# Binder design against a DarT domain-containing protein

The target is a DarT domain-containing protein from Actinomycetes, possibly a single domain of it.

Target sequence: MSGTECIHGFENQLCDSCFPKAAPVKPVTRAASTSRAKRVPGAPRASSSKMPALADQRVYHVTHISNLENILLTGQLVAAAQIESPILDVSSPLTREMRGTASLSTGETVDRYVPFSLVPESNTWRELRDGAGEPRWSDAARAASSSDFVFLVTTIRALGTDAVLADGDAAAGETIFATDEGAMTRMLGNLRADELTEDAEVLIHGSFAFDEVQLVGVASDKARDRVKELLDAASFVTKVAVYPPWFIQ

Starting binder: MKEIFYYGVRDRVQQLKDQGGVEPDEETVDQVMEVVIEHAYMLLGVEPSDEEYEEIREFAKEELQ

Modelled complex:
Amino acid sequence: MSGTECIHGFENQLCDSCFPKAAPVKPVTRAASTSRAKRVPGAPRASSSKMPALADQRVYHVTHISNLENILLTGQLVAAAQIESPILDVSSPLTREMRGTASLSTGETVDRYVPFSLVPESNTWRELRDGAGEPRWSDAARAASSSDFVFLVTTIRALGTDAVLADGDAAAGETIFATDEGAMTRMLGNLRADELTEDAEVLIHGSFAFDEVQLVGVASDKARDRVKELLDAASFVTKVAVYPPWFIQ
Amino acid sequence: MKEIFYYGVRDRVQQLKDQGGVEPDEETVDQVMEVVIEHAYMLLGVEPSDEEYEEIREFAKEELQ
Repeated sequence: MSGTECIHGFENQLCDSCFPKAAPVKPVTRAASTSRAKRVPGAPRASSSKMPALADQRVYHVTHISNLENILLTGQLVAAAQIESPILDVSSPLTREMRGTASLSTGETVDRYVPFSLVPESNTWRELRDGAGEPRWSDAARAASSSDFVFLVTTIRALGTDAVLADGDAAAGETIFATDEGAMTRMLGNLRADELTEDAEVLIHGSFAFDEVQLVGVASDKARDRVKELLDAASFVTKVAVYPPWFIQ
Repeated sequence: MKEIFYYGVRDRVQQLKDQGGVEPDEETVDQVMEVVIEHAYMLLGVEPSDEEYEEIREFAKEELQ
């Protein structure tokens, strides 16, 4: 697969080699008439929801691959407040100050938690991927290529019972937090129903063990090879999957 | 076919071709399907219907040619 073009208007490395049928059978056609759409507009089935239970909800942490080596060396994803010299910090000084002074309902500042998103293409990731022009981003973020980031994928079950769900930016004054299973379940349901999952955060205090990461998502074969090298050197056997659409837009 | 399956098949088949030759036999198709389905689930929680499974499998056979 030497080509780089995607027929859907994506620029990705998977499309080009022997792709003469790219025009006809795109997932777009199926999306317009998929059996999952069922014509029934989003009403959850009473006995079998398409949406996972709270514990099975996937959560995503995106970081630059240059930071991954240190994460693997220590075996821990650690909160920003515990990092003295990150190899690459995508946050502006303003963002660091805001997250270092804003508190969760627990009384601890936001930067003492490891953040995850509820969806891979969170609004925060989209900003970063699309050029990091907003004030929250550093010059390093603006200079970084989206293809040099990796997704660490896990579940709320793996985060454990101390996970905190925020219905938006944890540093924003209007954000509401849920800290027990019932409240988190209700908030997650409301976020899904209102289509507001793209700004929500799930937070775990202090650190998160890398061996609880279930999969690393990457942009390309090259990134997979590099991540596999890093994993092998640190004796992790985490699965790695290439999925270019997360990185292109 | 959903993009997650489409890219999964293309990626896995290319990996096998890069490893030095691919025999388009049923065992190879089964291995491709196992990896593609597992990764789609782990990335996005997506599982194919039986109809989608057959569509993906036919695509995998074509790509292995």

All complexes here are computer models, and the binding outcomes are predictions drawn from them rather than measurements.

## Helix 2 and the surface around target Lys239

The first candidate swaps binder His39 to Thr, in helix 2, where the histidine rests against target Ala241. With Thr in place, predicted affinity rises, and this becomes the baseline.

Thr39 hydrogen-bonds to target Lys239, and the binder repositions. Its Asp11 gains a hydrogen bond to the backbone of target Val242, its Asp18 moves away from the like charge of target Asp221, and its Gln15 leaves target Arg224. The benefit may come as much from this reseating around a smaller side chain as from the threonine's own bond.

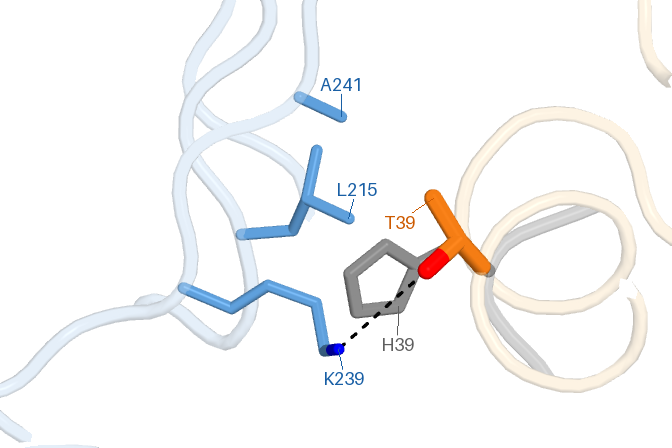
His39 to Thr near target Leu215, Lys239 and Ala241, with the old side chain gray, the new one orange and target residues blue. These views use one predicted model apiece and draw its polar contacts as dashes; a bond that most other predictions lack is treated as absent in the text.

Next comes binder Met42 to Ile, a helical turn further on, where the methionine lies against target Gln214, Leu215 and Lys239. Under this variant, the modeled interaction is favored, and the swap joins the baseline.

Ile42 keeps Leu215 and Lys239 but gives up Gln214. As the pose adjusts, binder Gln15 returns to target Arg224 and hydrogen-bonds to target Lys228. Binder Thr39 loses its hydrogen bond, and binder Leu43 slips off target Ala241 and Tyr243. A compact, branched side chain plausibly suits the greasy patch formed by Leu215 and the stem of Lys239, with less flexibility to surrender than methionine.

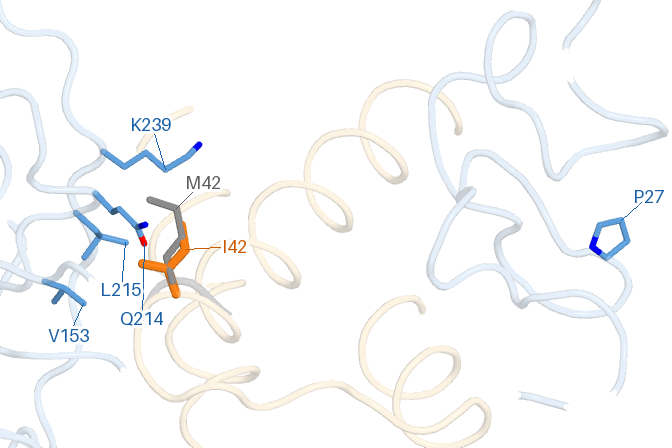
Met42 to Ile among target Pro27, Val153, Gln214, Leu215 and Lys239.

Binder Tyr41 to Phe removes the hydroxyl from a ring that only grazes target Arg58. After this swap, the binder is predicted to bind much as before, so the baseline keeps Tyr. Phe41 settles against target Pro24 in a shifted pose, suggesting that the hydroxyl contributes little.

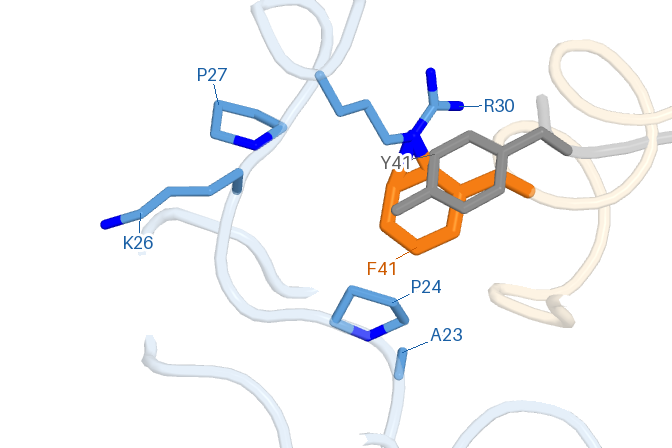
Tyr41 to Phe near target Ala23, Pro24, Lys26, Pro27 and Arg30.

## Helix 2, helix 3 and the loop between them

Binder Gln31 to Glu adds negative charge at a helix 2 position with no stable target contact. If it is engineered in, the target is expected to find an essentially unchanged partner, and Gln stays. The glutamate also makes no contact, so its charge apparently has nothing to pair with.

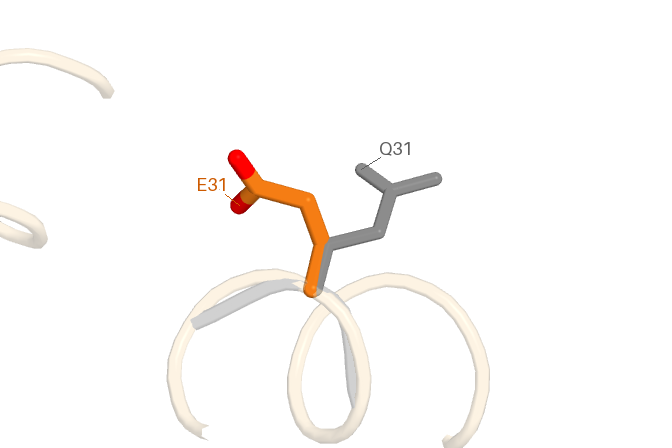
Gln31 to Glu, with no target residue near enough to draw.

In helix 3, binder Glu54 to Leu replaces an acid that has no lasting hold on the target. This variant is predicted to keep roughly the baseline's affinity and is set aside. Leucine finds no partner either, and a hydrophobic group generally helps binding only when it can be buried.

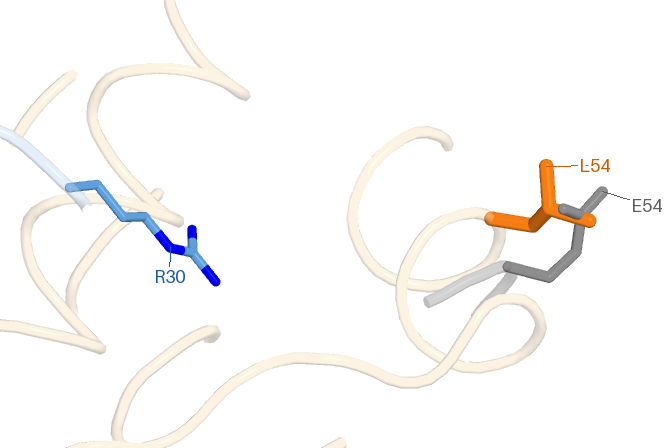
Glu54 to Leu, with target Arg30 nearby.

Binder Asp50 to Glu lengthens another helix 3 acid that does not engage the target. When it goes into the binder, computed affinity holds, and the baseline retains Asp. The extra reach still yields no steady contact.

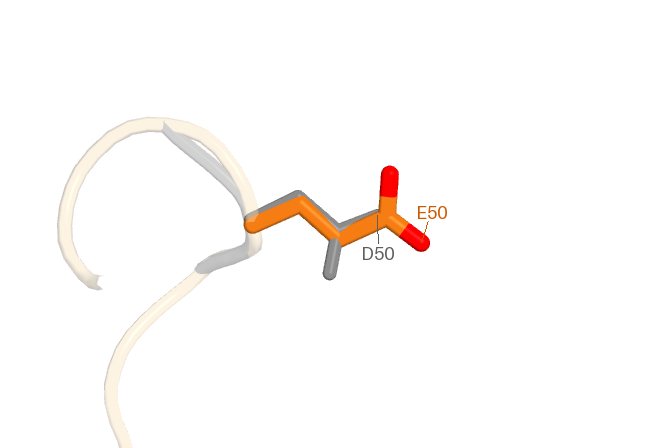
Asp50 to Glu, with no target residue in drawing range.

In the connecting loop, binder Glu47 to Gln neutralizes a side chain that forms a salt bridge with target Arg45. Under this variant, the predicted interaction is largely unaffected, and Glu remains. Gln47 loses the bridge and gains nothing in its place. That ion pair is probably worth little, as is common for bridges exposed to water.

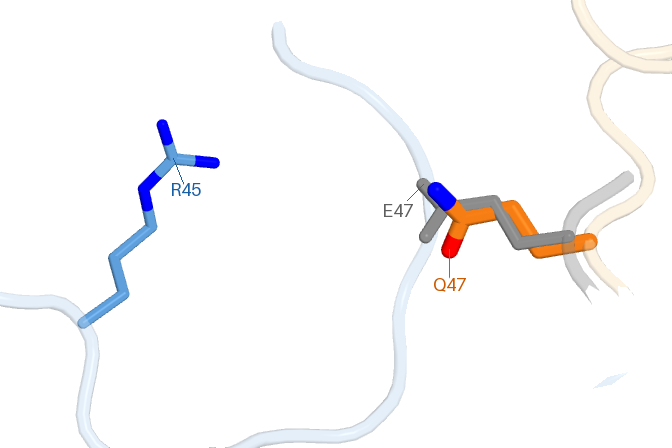
Glu47 to Gln beside target Arg45.

Binder Arg57 to Lys exchanges basic side chains at a helix 3 site with no persistent target contact. After the swap, the binder likely binds as before in the model, and the baseline stands. Lysine keeps the charge and is equally unengaged.

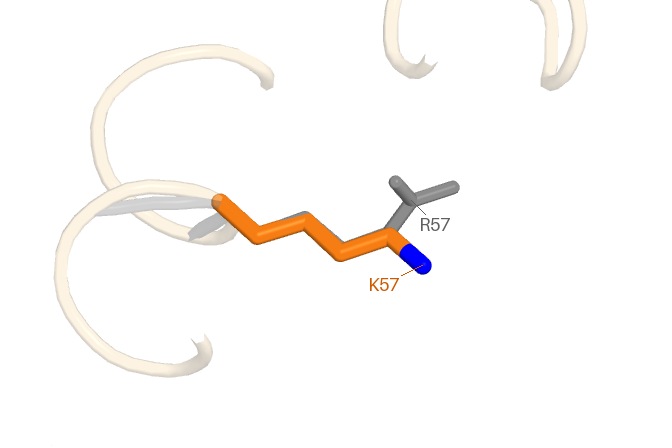
Arg57 to Lys, with no target residue close enough to show.

Binder Glu54 to Ser puts a small polar group in place of the unpartnered helix 3 acid. With it built in, the target should see about the same partner, by prediction, so Glu is kept. Serine makes no steady contact. Acidic, hydrophobic and small residues all fare alike here, which suggests the position lies outside the binding surface.

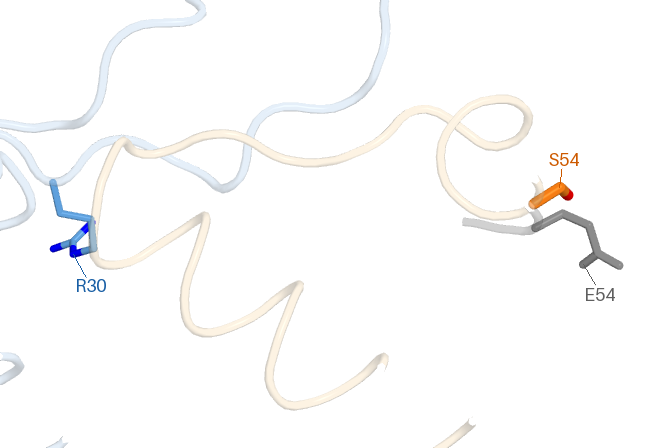
Glu54 to Ser, with target Arg30 nearby.

## Helix 2 beside target Trp246

The next candidate swaps binder Leu43 to Met. The leucine sits against target Leu215 and Trp246, with a backbone hydrogen bond to target Tyr60. The Met variant is predicted to gain affinity and becomes the baseline.

Met43 preserves those contacts and adds target Ala241 and Tyr243, the ones leucine lost when Ile42 arrived. Binder Glu3 also comes to rest on Tyr243 as the pose moves. The longer, unbranched side chain probably reaches further across this hydrophobic pocket, and its polarizable sulfur suits aromatic neighbors. Methionine is thus favored right beside the position where it was replaced, so local shape seems to matter more than hydrophobicity alone.

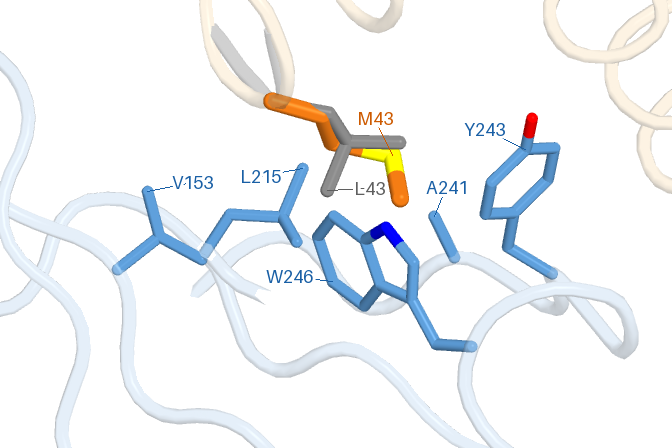
Leu43 to Met among target Val153, Leu215, Ala241, Tyr243 and Trp246.

## Helix 3 and the binder's N-terminus

Binder Glu51 to Lys reverses a helix 3 charge that has no regular target partner. With Lys introduced, predicted affinity stays level, and the swap is dropped. Lysine is also unpaired, so the target appears indifferent to the charge here.

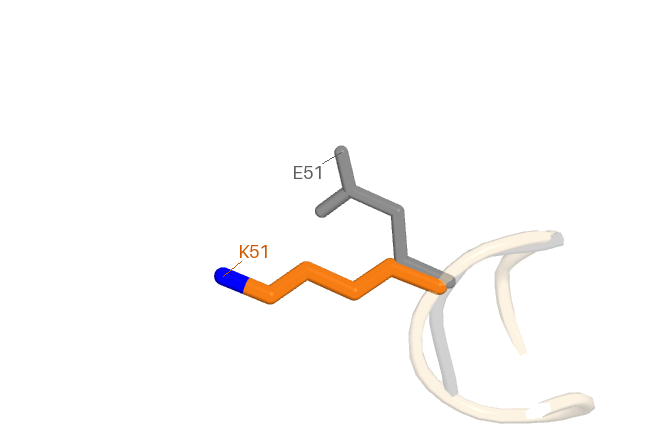
Glu51 to Lys, with no target residue near enough to appear.

Binder Lys2 to Asn alters the loop ahead of helix 1, where lysine makes no sustained contact. Under this variant, the computed interaction is about the same, and Lys stays. Asn2 hydrogen-bonds to target Ser47, while binder Glu3 loses its contact with target Tyr243. The two changes may cancel, or both may be minor.

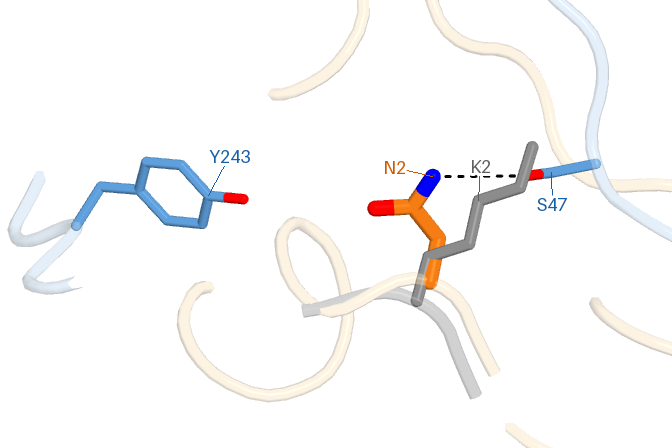
Lys2 to Asn, with target Ser47 and Tyr243.

## The side facing target Thr29

Binder Glu47 to Lys reverses the charge of a loop residue that, in the current baseline, just brushes target Thr29 and Arg30. After this swap, the binder is expected to bind as before, and Glu is retained. Lys47 has no stable contact. Negative, neutral and positive side chains have each been tolerated, suggesting little dependence on charge here.

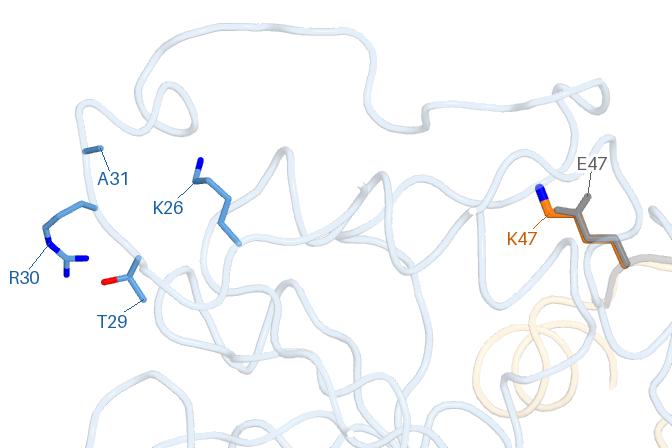
Glu47 to Lys near target Lys26, Thr29, Arg30 and Ala31.

Binder Tyr41 to Val removes a ring that now leans on target Thr29. If Val is engineered in, the predicted partnership is little changed, so the baseline keeps Tyr. Val41 only skims target Arg58, while the backbone of binder Leu44 gains a hydrogen bond to that arginine. Taken with the Phe candidate, this suggests neither hydroxyl nor ring is essential, though the new bond may mask a small loss.

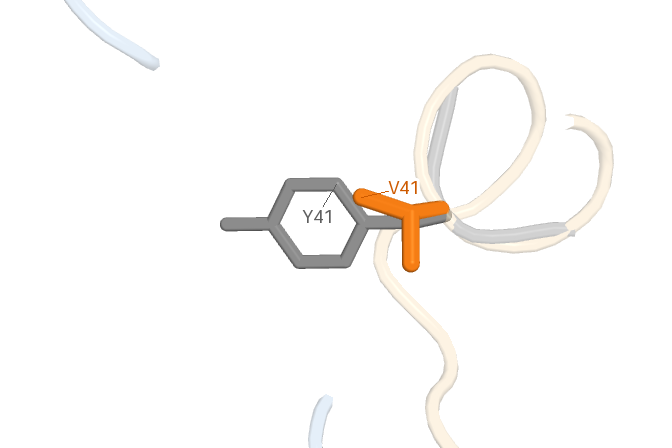
Tyr41 to Val, with no target residue within drawing distance.

## Helix 1 at target Tyr243

Binder Glu3 to Asp shortens a side chain lying against target Tyr243 and Pro245. The variant is predicted to match the baseline's affinity, more or less, and is not adopted. Asp3 touches the same residues, so the extra length appears unnecessary.

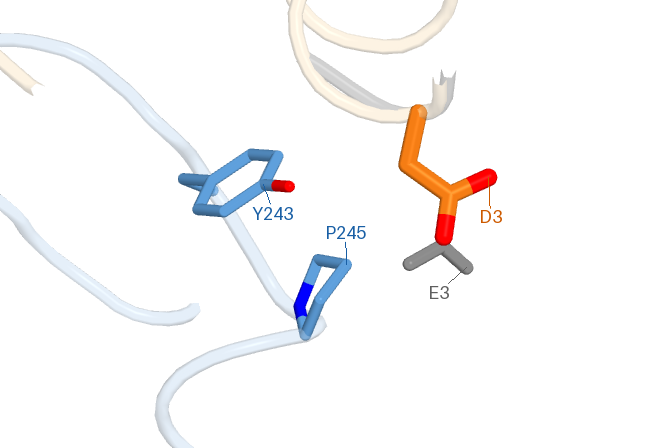
Glu3 to Asp against target Tyr243 and Pro245.

## The assembled interface

The best design combines His39 to Thr, Met42 to Ile and Leu43 to Met. It is predicted to bind far better than the starting binder, and its interface is modeled with confidence.

Final binder: MKEIFYYGVRDRVQQLKDQGGVEPDEETVDQVMEVVIETAYIMLGVEPSDEEYEEIREFAKEELQ

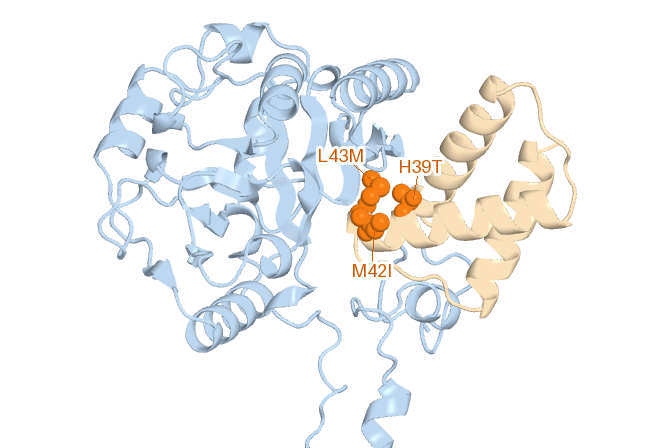
The final complex, with the target pale blue, the binder pale orange and the side chains changed from the start as orange spheres.

The predictions favor careful fitting of helix 2 to the target's patch of Leu215, Lys239, Ala241, Tyr243 and Trp246. They prefer a small residue such as Thr at binder position 39, which ends up packed against Lys239, a branched hydrophobe at 42, and a long, flexible one at 43. Binder Leu44 adds cover on Trp246, and binder Glu38 pairs with Lys239.

Helix 1 supplies the rest. Binder Glu3, Ile4 and Tyr7 gather on target Tyr243, with Tyr7 extending over Pro244 and Pro245. Binder Asp11 and Asp18 form salt bridges with target Arg224, Asp11 also bonds to the Val242 backbone, and binder Gln15 bonds to target Lys228. Apart from position 3, these residues were never varied, so their importance is inferred from contacts, and the cost of Asp11 lying near target Asp221 is unknown.

No swap is predicted to be plainly harmful, so what to avoid is mostly wasted effort: resurfacing helix 3, or chasing contacts from binder positions 2, 41 and 47 to the target's long N-terminal stretch. The predictions favor side chains shaped to the hydrophobic patch, with the whole interface rechecked after each swap because the pose moves.